# Nanobody mutants against integrase

Integrase target sequence: MLDDASNTPPQYVIELRAWISDWYDHAFKVGYVYPPFALDAAIADRLEGYFQAGLTPAEGAIAFFGLVH

Starting nanobody, numbered sequentially along the chain: EVQLVESGGGLVQAGGSLRLFCAASGFTVSSYVMAWLRQAPGKRREWVADISPKQLILRADSVKDRFTISRDNAKNTVSLQMNSLKPEDTAIYFCARSEDSSNKPGLFFEGFYAYWGQGTQVTVSS

A model of the two together, with the target as the first chain:
């Protein structure tokens, strides 16, 4: 999915990219992450799952970080 | 004029380390998504890692824990520290910049990058 080379990215990829950017901005703003932050494939897969489930970026940040206490 | 010049490639034995450098001119590296991509003989170019202006780093799974992308804003350079090198890391490595200043990650998609360096050869012998 994310490995596909394309001159024009699919609408899905455009929306996912924007959602992840908003997720990172929110997580940074509320203090869940400190730059630099490395997002590997396993983390990206989890975030894609949240996106597909219809979570907002803020809900996705809570889901990702709120399980670690 | 936008220019990217890679350096630091060479021949190294498996298990060794190399650090690649990308010297940028004509723009400020901290304002763009900067990336390293690579192309092995007979294969299509593949994404390796990128770093956004807000320092969100994405790495290909095959290089996580071994490669580290970093940025030196004072020197206007981007670097790639490559540890525990394997023969499959043999490729021409390219530095690239996104078309526009953007905080969005490239998401493993080479078409996101508009400007490229000439490449530097990395050869890992077994």
């Amino acid at each position: 999915m994310l490995d596909d080379a394309s001159n024009t990215p699919p609408q899905y990829v455009i929306e996912l990219r924007a959602w992840i950017s908003d997720w990172y901005d929110h997580a940074f703003k509320v203090g869940y992450v400190y730059p630099p932050f490395a997002l590997d494939a396993a983390i990206a897969d989890r975030l894609e799952g949240y996106f597909q489930a219809g979570l907002t970026p803020a809900e996705g940040a809570i889901a990702f970080f709120g399980l670690v206490h | 004029e936008v220019q990217l010049v890679e350096s630091g490639g060479g021949l190294v034995q498996a298990g060794g380390s190399l650090r690649l450098f990308c010297a940028a001119s004509g723009f400020t590296v901290s304002s763009y998504v900067m990336a390293w991509l690579r192309q092995a003989p007979g294969k299509r170019r593949e994404w390796v890692a990128d770093i956004s202006p807000k320092q969100l780093i994405l790495r290909a799974d095959s290089v996580k824990d071994r490669f580290t992308i970093s940025r030196d804003n004072a020197k206007n350079t981007v670097s790639l520290q490559m540890n525990s090198l394997k023969p499959e890391d043999t490729a021409i490595y390219f530095c690239a910049r996104s078309e526009d200043s953007s905080n969005k990650p490239g998401l493993f998609f080479e078409g996101f990058y508009a400007y490229w360096g000439q490449g530097t050869q990395v050869t890992v012998s077994s």

All structures and binding outcomes are predictions from modelled interfaces, not measurements.

## p.Lys54Ala, p.Leu56Ile and p.Leu107Ile

The starting nanobody was the first template. In CDR2, Lys54 contacted target Tyr24 and formed a salt bridge with target Asp25, while Leu56 lay against target Tyr24, Phe37 and Leu39. In CDR3, Leu107 touched target Arg17.

The triple mutant was predicted to be less able to bind, and no reliable pose emerged. Losing the salt bridge may have contributed, but the mutations were not separated.

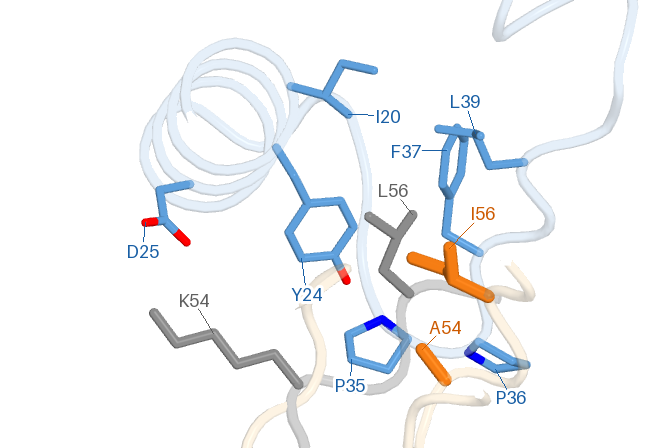
Mutations p.Leu56Ile and p.Lys54Ala (old side chains gray, new orange) with target residues in blue, including Tyr24, Asp25 and Phe37. Each close-up shows one of several predicted models, with close polar atoms joined by dashes; the discussion ignores those that don't recur across predictions.

## p.Ile57Trp

Ile57 in CDR2 made backbone-to-backbone hydrogen bonds with target Phe37 and Leu39 and rested on target Ala38. Modelled binding showed a loss relative to the template. The mutant could not be placed with confidence, possibly because the bulky indole disturbed the backbone pairing.

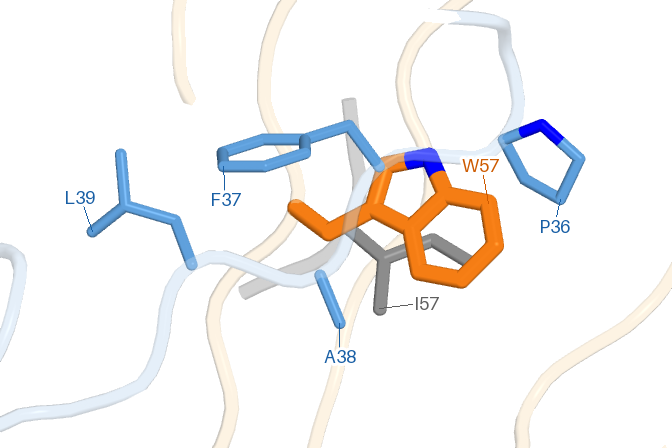
Mutation p.Ile57Trp, overlaid on the template pose, with target Phe37, Ala38 and Leu39.

## p.Pro105Thr

Pro105 in CDR3 lay against target Arg17 and hydrogen-bonded to it through the backbone. Predicted affinity with threonine stood below that of the template. No dependable pose was obtained, but a hydroxyl may be poorly suited to packing beside the arginine's aliphatic stem.

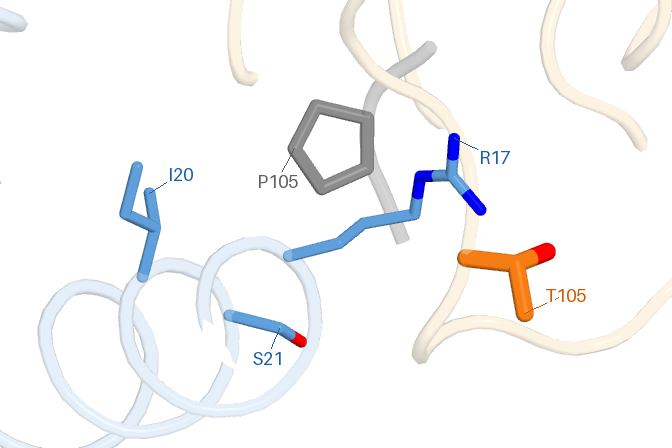
Mutation p.Pro105Thr, overlaid on the template pose, with target Arg17, Ile20 and Ser21.

## p.Leu58Tyr

Leu58 in CDR2 made a hydrophobic contact with target Leu39. Tyrosine was expected to leave the nanobody less able to bind. The binding mode became uncertain, perhaps because the ring was too large for this site.

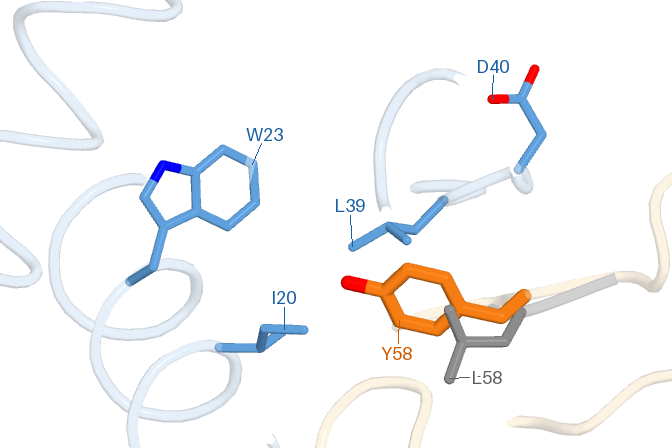
Mutation p.Leu58Tyr, overlaid on the template pose, with target Ile20, Trp23 and Leu39.

## p.Leu56Ile, p.Arg59Tyr and p.Lys104Leu

Binder Leu56 touched target Tyr24, Phe37 and Leu39, Arg59 in CDR2 grazed target Ala38 through Ala41, and Lys104 in CDR3 met target Arg17 and Ala18.

The computed result was a loss of binding, with no credible pose. Both mutants containing p.Leu56Ile thus fell behind the template, although neither isolated its effect.

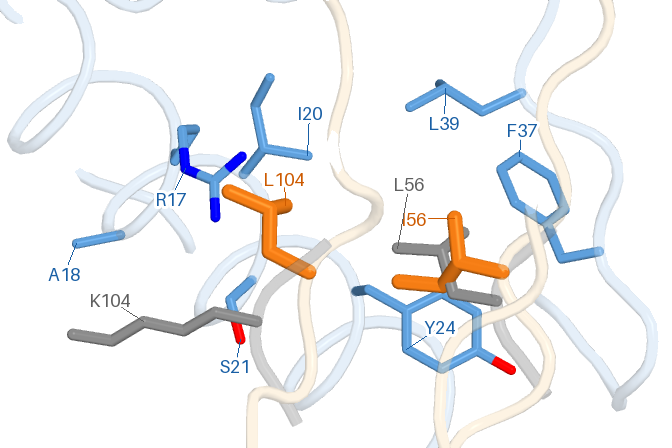
Mutations p.Leu56Ile and p.Lys104Leu with target Arg17, Ala18, Tyr24 and Phe37.

## p.Gly111His

Gly111 in CDR3 only brushed target Ser6. Predicted affinity with histidine stood about level with that of the template, which was retained.

His111 made no persistent target contact, suggesting a peripheral position. Elsewhere, binder Phe109 gained contact with target Val13, and binder Pro105 lost its packing against target Arg17.

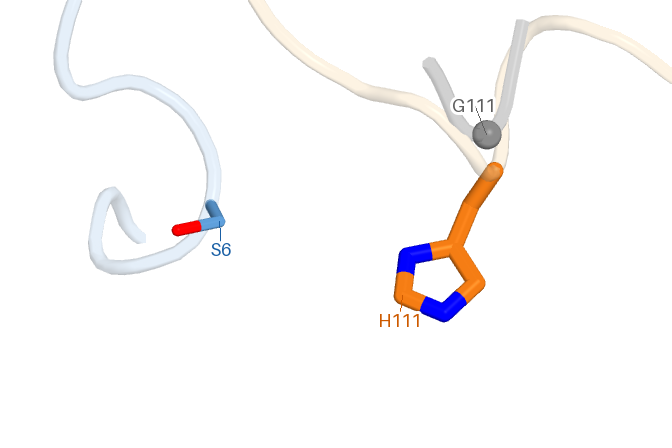
Mutation p.Gly111His with target Ser6.

## p.Ile57Arg

Binder Ile57 covered target Ala38, between its backbone bonds to target Phe37 and Leu39. The arginine mutant was predicted to bind less well and lacked a reliable pose. A β-branched hydrophobic residue probably supports this extended backbone better than a long, charged one.

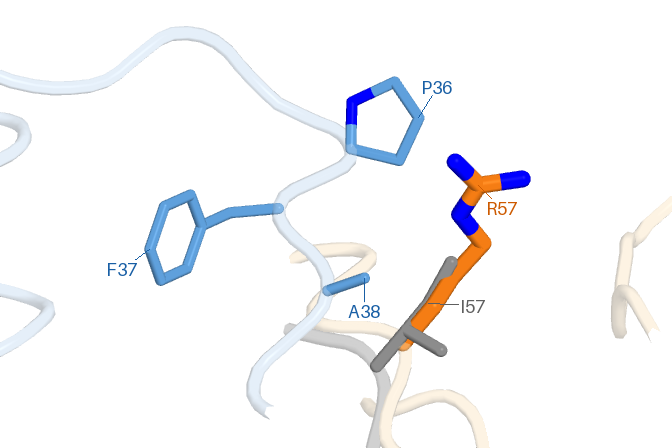
Mutation p.Ile57Arg, overlaid on the template pose, with target Pro36, Phe37 and Ala38.

## p.Pro105Val

Binder Pro105 engaged target Arg17 through packing and a backbone hydrogen bond. With valine, modelled binding showed a gain, and this mutant became the template.

In a shifted pose, Val105 touched target Arg17 and Ser21, and binder Gly106 now supplied the backbone bond. Binder Phe108 reached target Pro9, while binder Leu56 left target Phe37 and Leu39. Since the similarly shaped threonine had fared poorly, valine's wholly nonpolar side chain probably mattered.

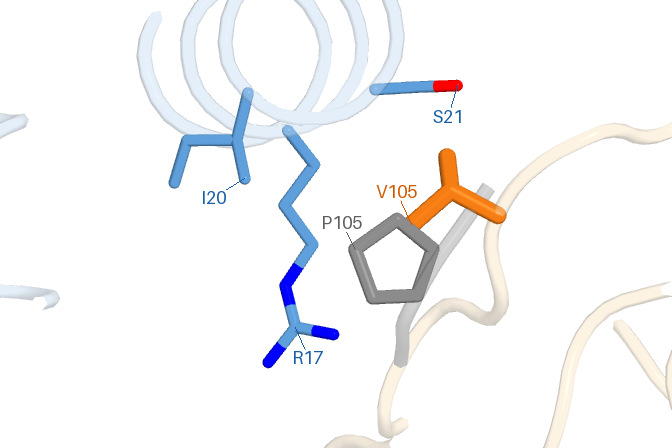
Mutation p.Pro105Val with target Arg17, Ile20 and Ser21.

## p.Leu58Ile

Binder Leu58 now contacted target Arg17 as well as Leu39. Predicted affinity with isoleucine stood above that of the template, and the mutation was carried forward.

Ile58 kept both partners. Binder Asn103 gained hydrogen bonds to target Ser21 and Asp22, while binder Val105 and Phe108 lost target Ser21 and Pro9, respectively. The altered branching may have adjusted how CDR3 sat on the target helix.

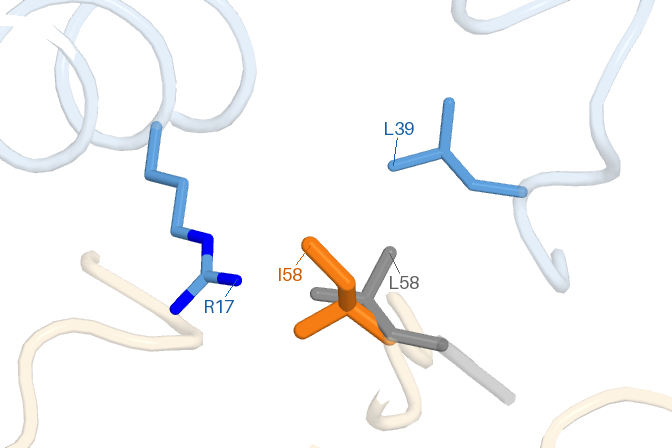
Mutation p.Leu58Ile with target Arg17 and Leu39.

## p.Leu56Thr

In this template, Leu56 rested against target Ser21 and Tyr24. Threonine was predicted to leave the nanobody far less able to bind, and no trustworthy pose resulted. A shorter, polar, β-branched residue probably could not reproduce leucine's packing.

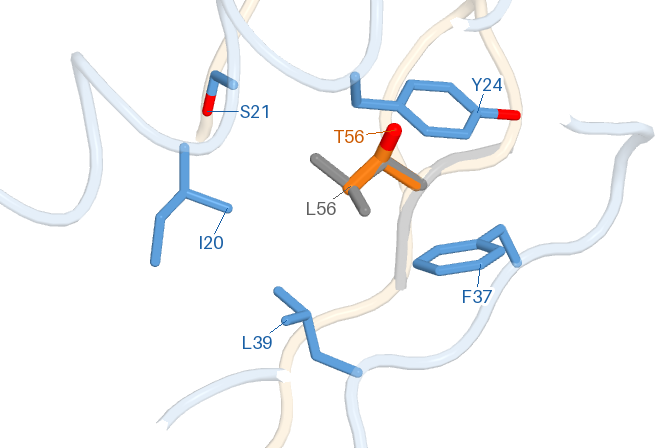
Mutation p.Leu56Thr, overlaid on the template pose, with target Ser21, Tyr24 and Phe37.

## p.Arg59Asp

Binder Arg59 made only marginal contact with target Ala38. With aspartate, computed binding showed a loss relative to the template.

Asp59 had no stable target partner, while binder Leu56 and Phe108 gained target Phe37 and Arg17, respectively. These contacts did not explain the loss.

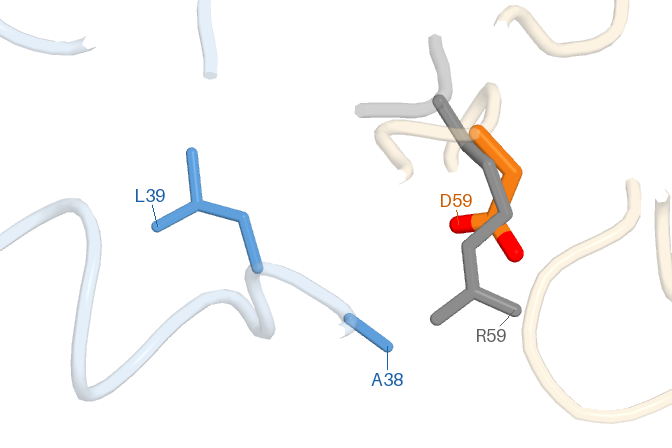
Mutation p.Arg59Asp with target Ala38 and Leu39.

## p.Lys104Ser

Binder Lys104 touched target Ala18 and formed a salt bridge with target Asp22. Expected affinity with serine stood below that of the template.

The pose shifted, and Ser104 hydrogen-bonded to target Ser21. This apparently did not compensate for losing the salt bridge and the bonds from binder Asn103 to target Ser21 and Asp22.

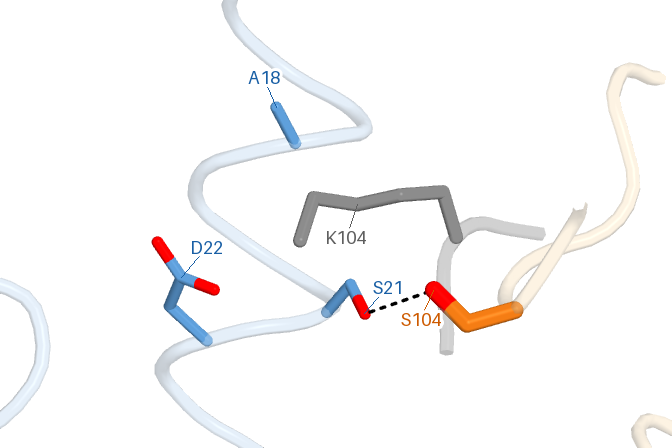
Mutation p.Lys104Ser with target Ala18, Ser21 and Asp22.

## p.Ile58Tyr

Binder Ile58 sat against target Arg17 and Leu39. The tyrosine mutant was predicted to bind far less well and could not be reliably placed. Tyrosine had now fared poorly in two backgrounds, consistent with a site sized for an aliphatic residue.

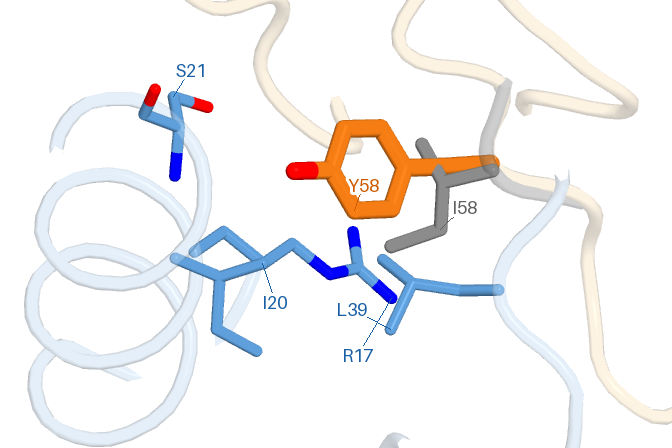
Mutation p.Ile58Tyr, overlaid on the template pose, with target Arg17, Ile20 and Leu39.

## p.Gln55Glu, p.Lys104Tyr and p.Phe108Pro

Gln55 in CDR2 touched target Pro35 and Pro36 and paired its backbone with that of target Phe37. In CDR3, Lys104 engaged target Ala18 and Asp22, and Phe108 touched target Asn7. Modelled binding showed a large gain, and the triple mutant became the template.

The pose shifted, with Glu55 keeping the glutamine's contacts. Tyr104 lay against target Ser21, and Pro108 nestled among target Asp3, Asp4, Val13 and Arg17. Binder Asp50 gained a salt bridge to target Arg17, and framework residues Trp47 and Asp61 reached target Asp3, although binder Asn103 lost its bonds to target Ser21. Closer engagement of the target's N-terminal loop and Arg17 may explain the gain, but no single mutation could be credited.

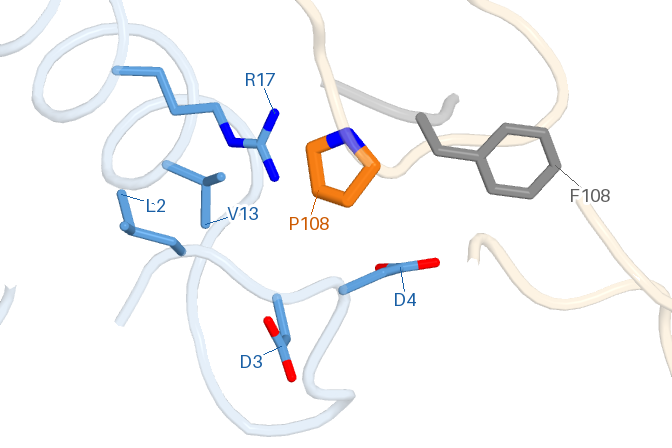
Mutation p.Phe108Pro, with the previous binder overlaid on the new pose, among target Asp3, Asp4, Val13 and Arg17.

## p.Ile57Arg in the updated template

Binder Ile57 still paired with the backbone of target Phe37 and Leu39 and touched target Ala38. Predicted affinity with arginine stood far below that of the template, again without a dependable pose. The intervening mutations apparently had not relaxed the preference for isoleucine.

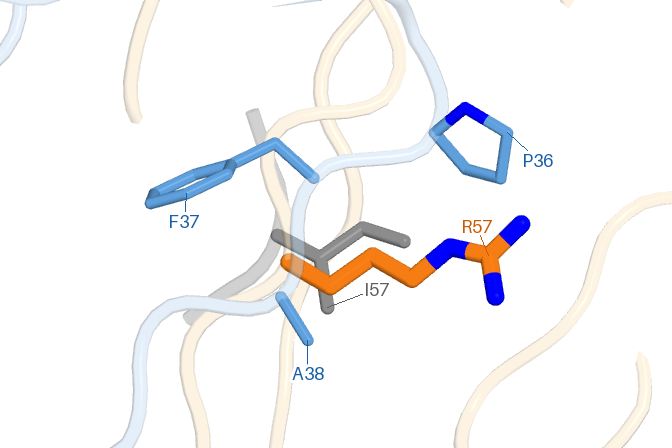
Mutation p.Ile57Arg with target Pro36, Phe37 and Ala38.

## p.Leu107Phe

Binder Leu107 contacted target Ile14 and Arg17. Phenylalanine was expected to leave the nanobody much less able to bind.

Phe107 retained only target Ile14. Binder Phe109 lost target Asp4 and Pro10, and binder Leu56 lost target Ser21, suggesting that the ring disturbed packing beyond its own site.

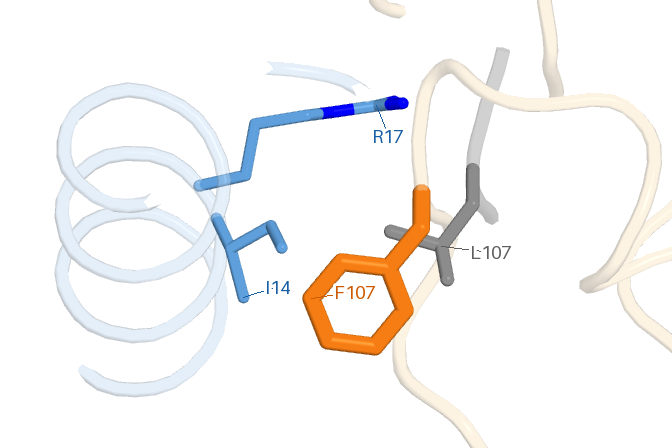
Mutation p.Leu107Phe with target Ile14 and Arg17.

## p.Tyr104Glu

Binder Tyr104 rested on target Ser21. With glutamate, computed binding showed a large loss.

Glu104 formed a salt bridge with target Arg17 in a shifted pose. Binder Asp50 lost its own bridge to that arginine, and binder Trp47 exchanged target Asp3 and Arg17 for Ala41. The new carboxylate may have competed for an arginine that was already well paired.

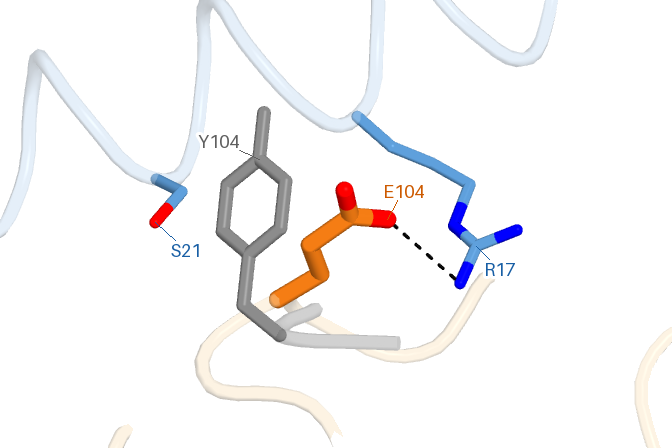
Mutation p.Tyr104Glu, with the previous binder overlaid on the new pose, beside target Arg17 and Ser21.

## p.Pro108Gln

Binder Pro108 touched target Asp3, Asp4, Val13 and Arg17. Predicted affinity with glutamine stood far below that of the template.

Gln108 merely grazed target Arg17, which also lost its contacts with binder Trp47 and Asp50. Proline's compact ring probably both filled this site and restrained the loop.

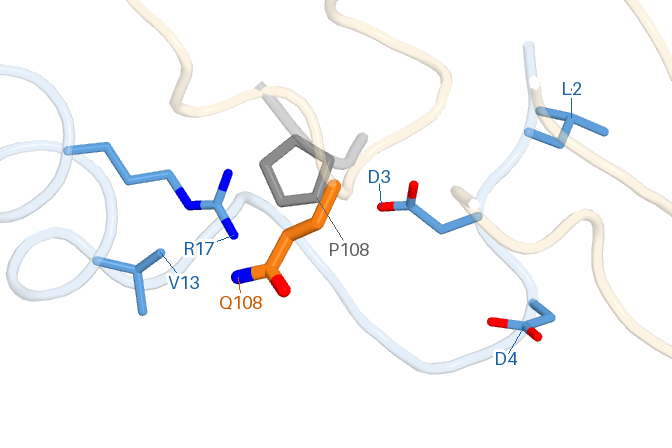
Mutation p.Pro108Gln with target Asp3, Asp4, Val13 and Arg17.

## p.Phe109Asn

Binder Phe109 covered target Asp4, Pro10, Val13 and Ile14. The asparagine mutant was predicted to bind less well than the template.

Asn109 instead touched target Asn7 and Pro9, hydrogen-bonding to the backbone of the former, while binder Trp47 and Asp61 lost target Asp3. A small amide was probably a poor substitute on this largely hydrophobic patch.

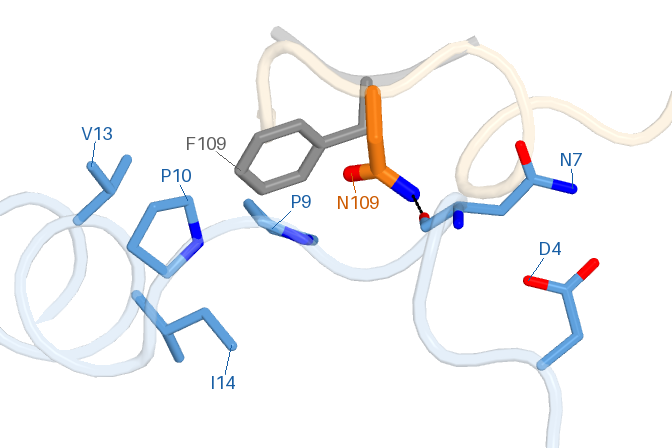
Mutation p.Phe109Asn with target Asn7, Pro9, Pro10, Val13 and Ile14.

## Final design: p.Gln55Glu, p.Leu58Ile, p.Lys104Tyr, p.Pro105Val and p.Phe108Pro

The best design had a confidently modelled interface and was predicted to bind far better than the starting nanobody.

Final sequence: EVQLVESGGGLVQAGGSLRLFCAASGFTVSSYVMAWLRQAPGKRREWVADISPKELIIRADSVKDRFTISRDNAKNTVSLQMNSLKPEDTAIYFCARSEDSSNYVGLPFEGFYAYWGQGTQVTVSS

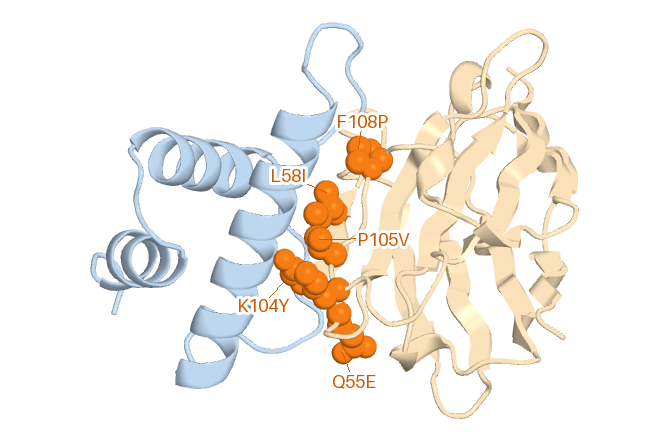
The final complex, with the target pale blue, the binder pale orange and side chains that differ from the start as orange spheres.

In CDR2, the predictions favored backbone pairing of Glu55 and Ile57 with the target loop at Phe37 and Leu39, supported by aliphatic Leu56, Ile57 and Ile58. Binder Lys54 supplied a positive charge opposite target Asp25.

In CDR3, they favored nonpolar packing along the target helix: compact Val105, aliphatic Leu107, rigid Pro108 and aromatic Phe109, with Tyr104 over target Ser21. Target Arg17 was the hub, paired with binder Asp50, hydrogen-bonded to the backbone of binder Gly106 and surrounded by nonpolar side chains.

The predictions disfavored larger aromatic residues at binder positions 57, 58 and 107, arginine at 57, and polar replacements at 56, 105, 108 and 109. They also argued against aspartate at 59 and serine or glutamate at 104, where a new polar bond came at the cost of existing ones.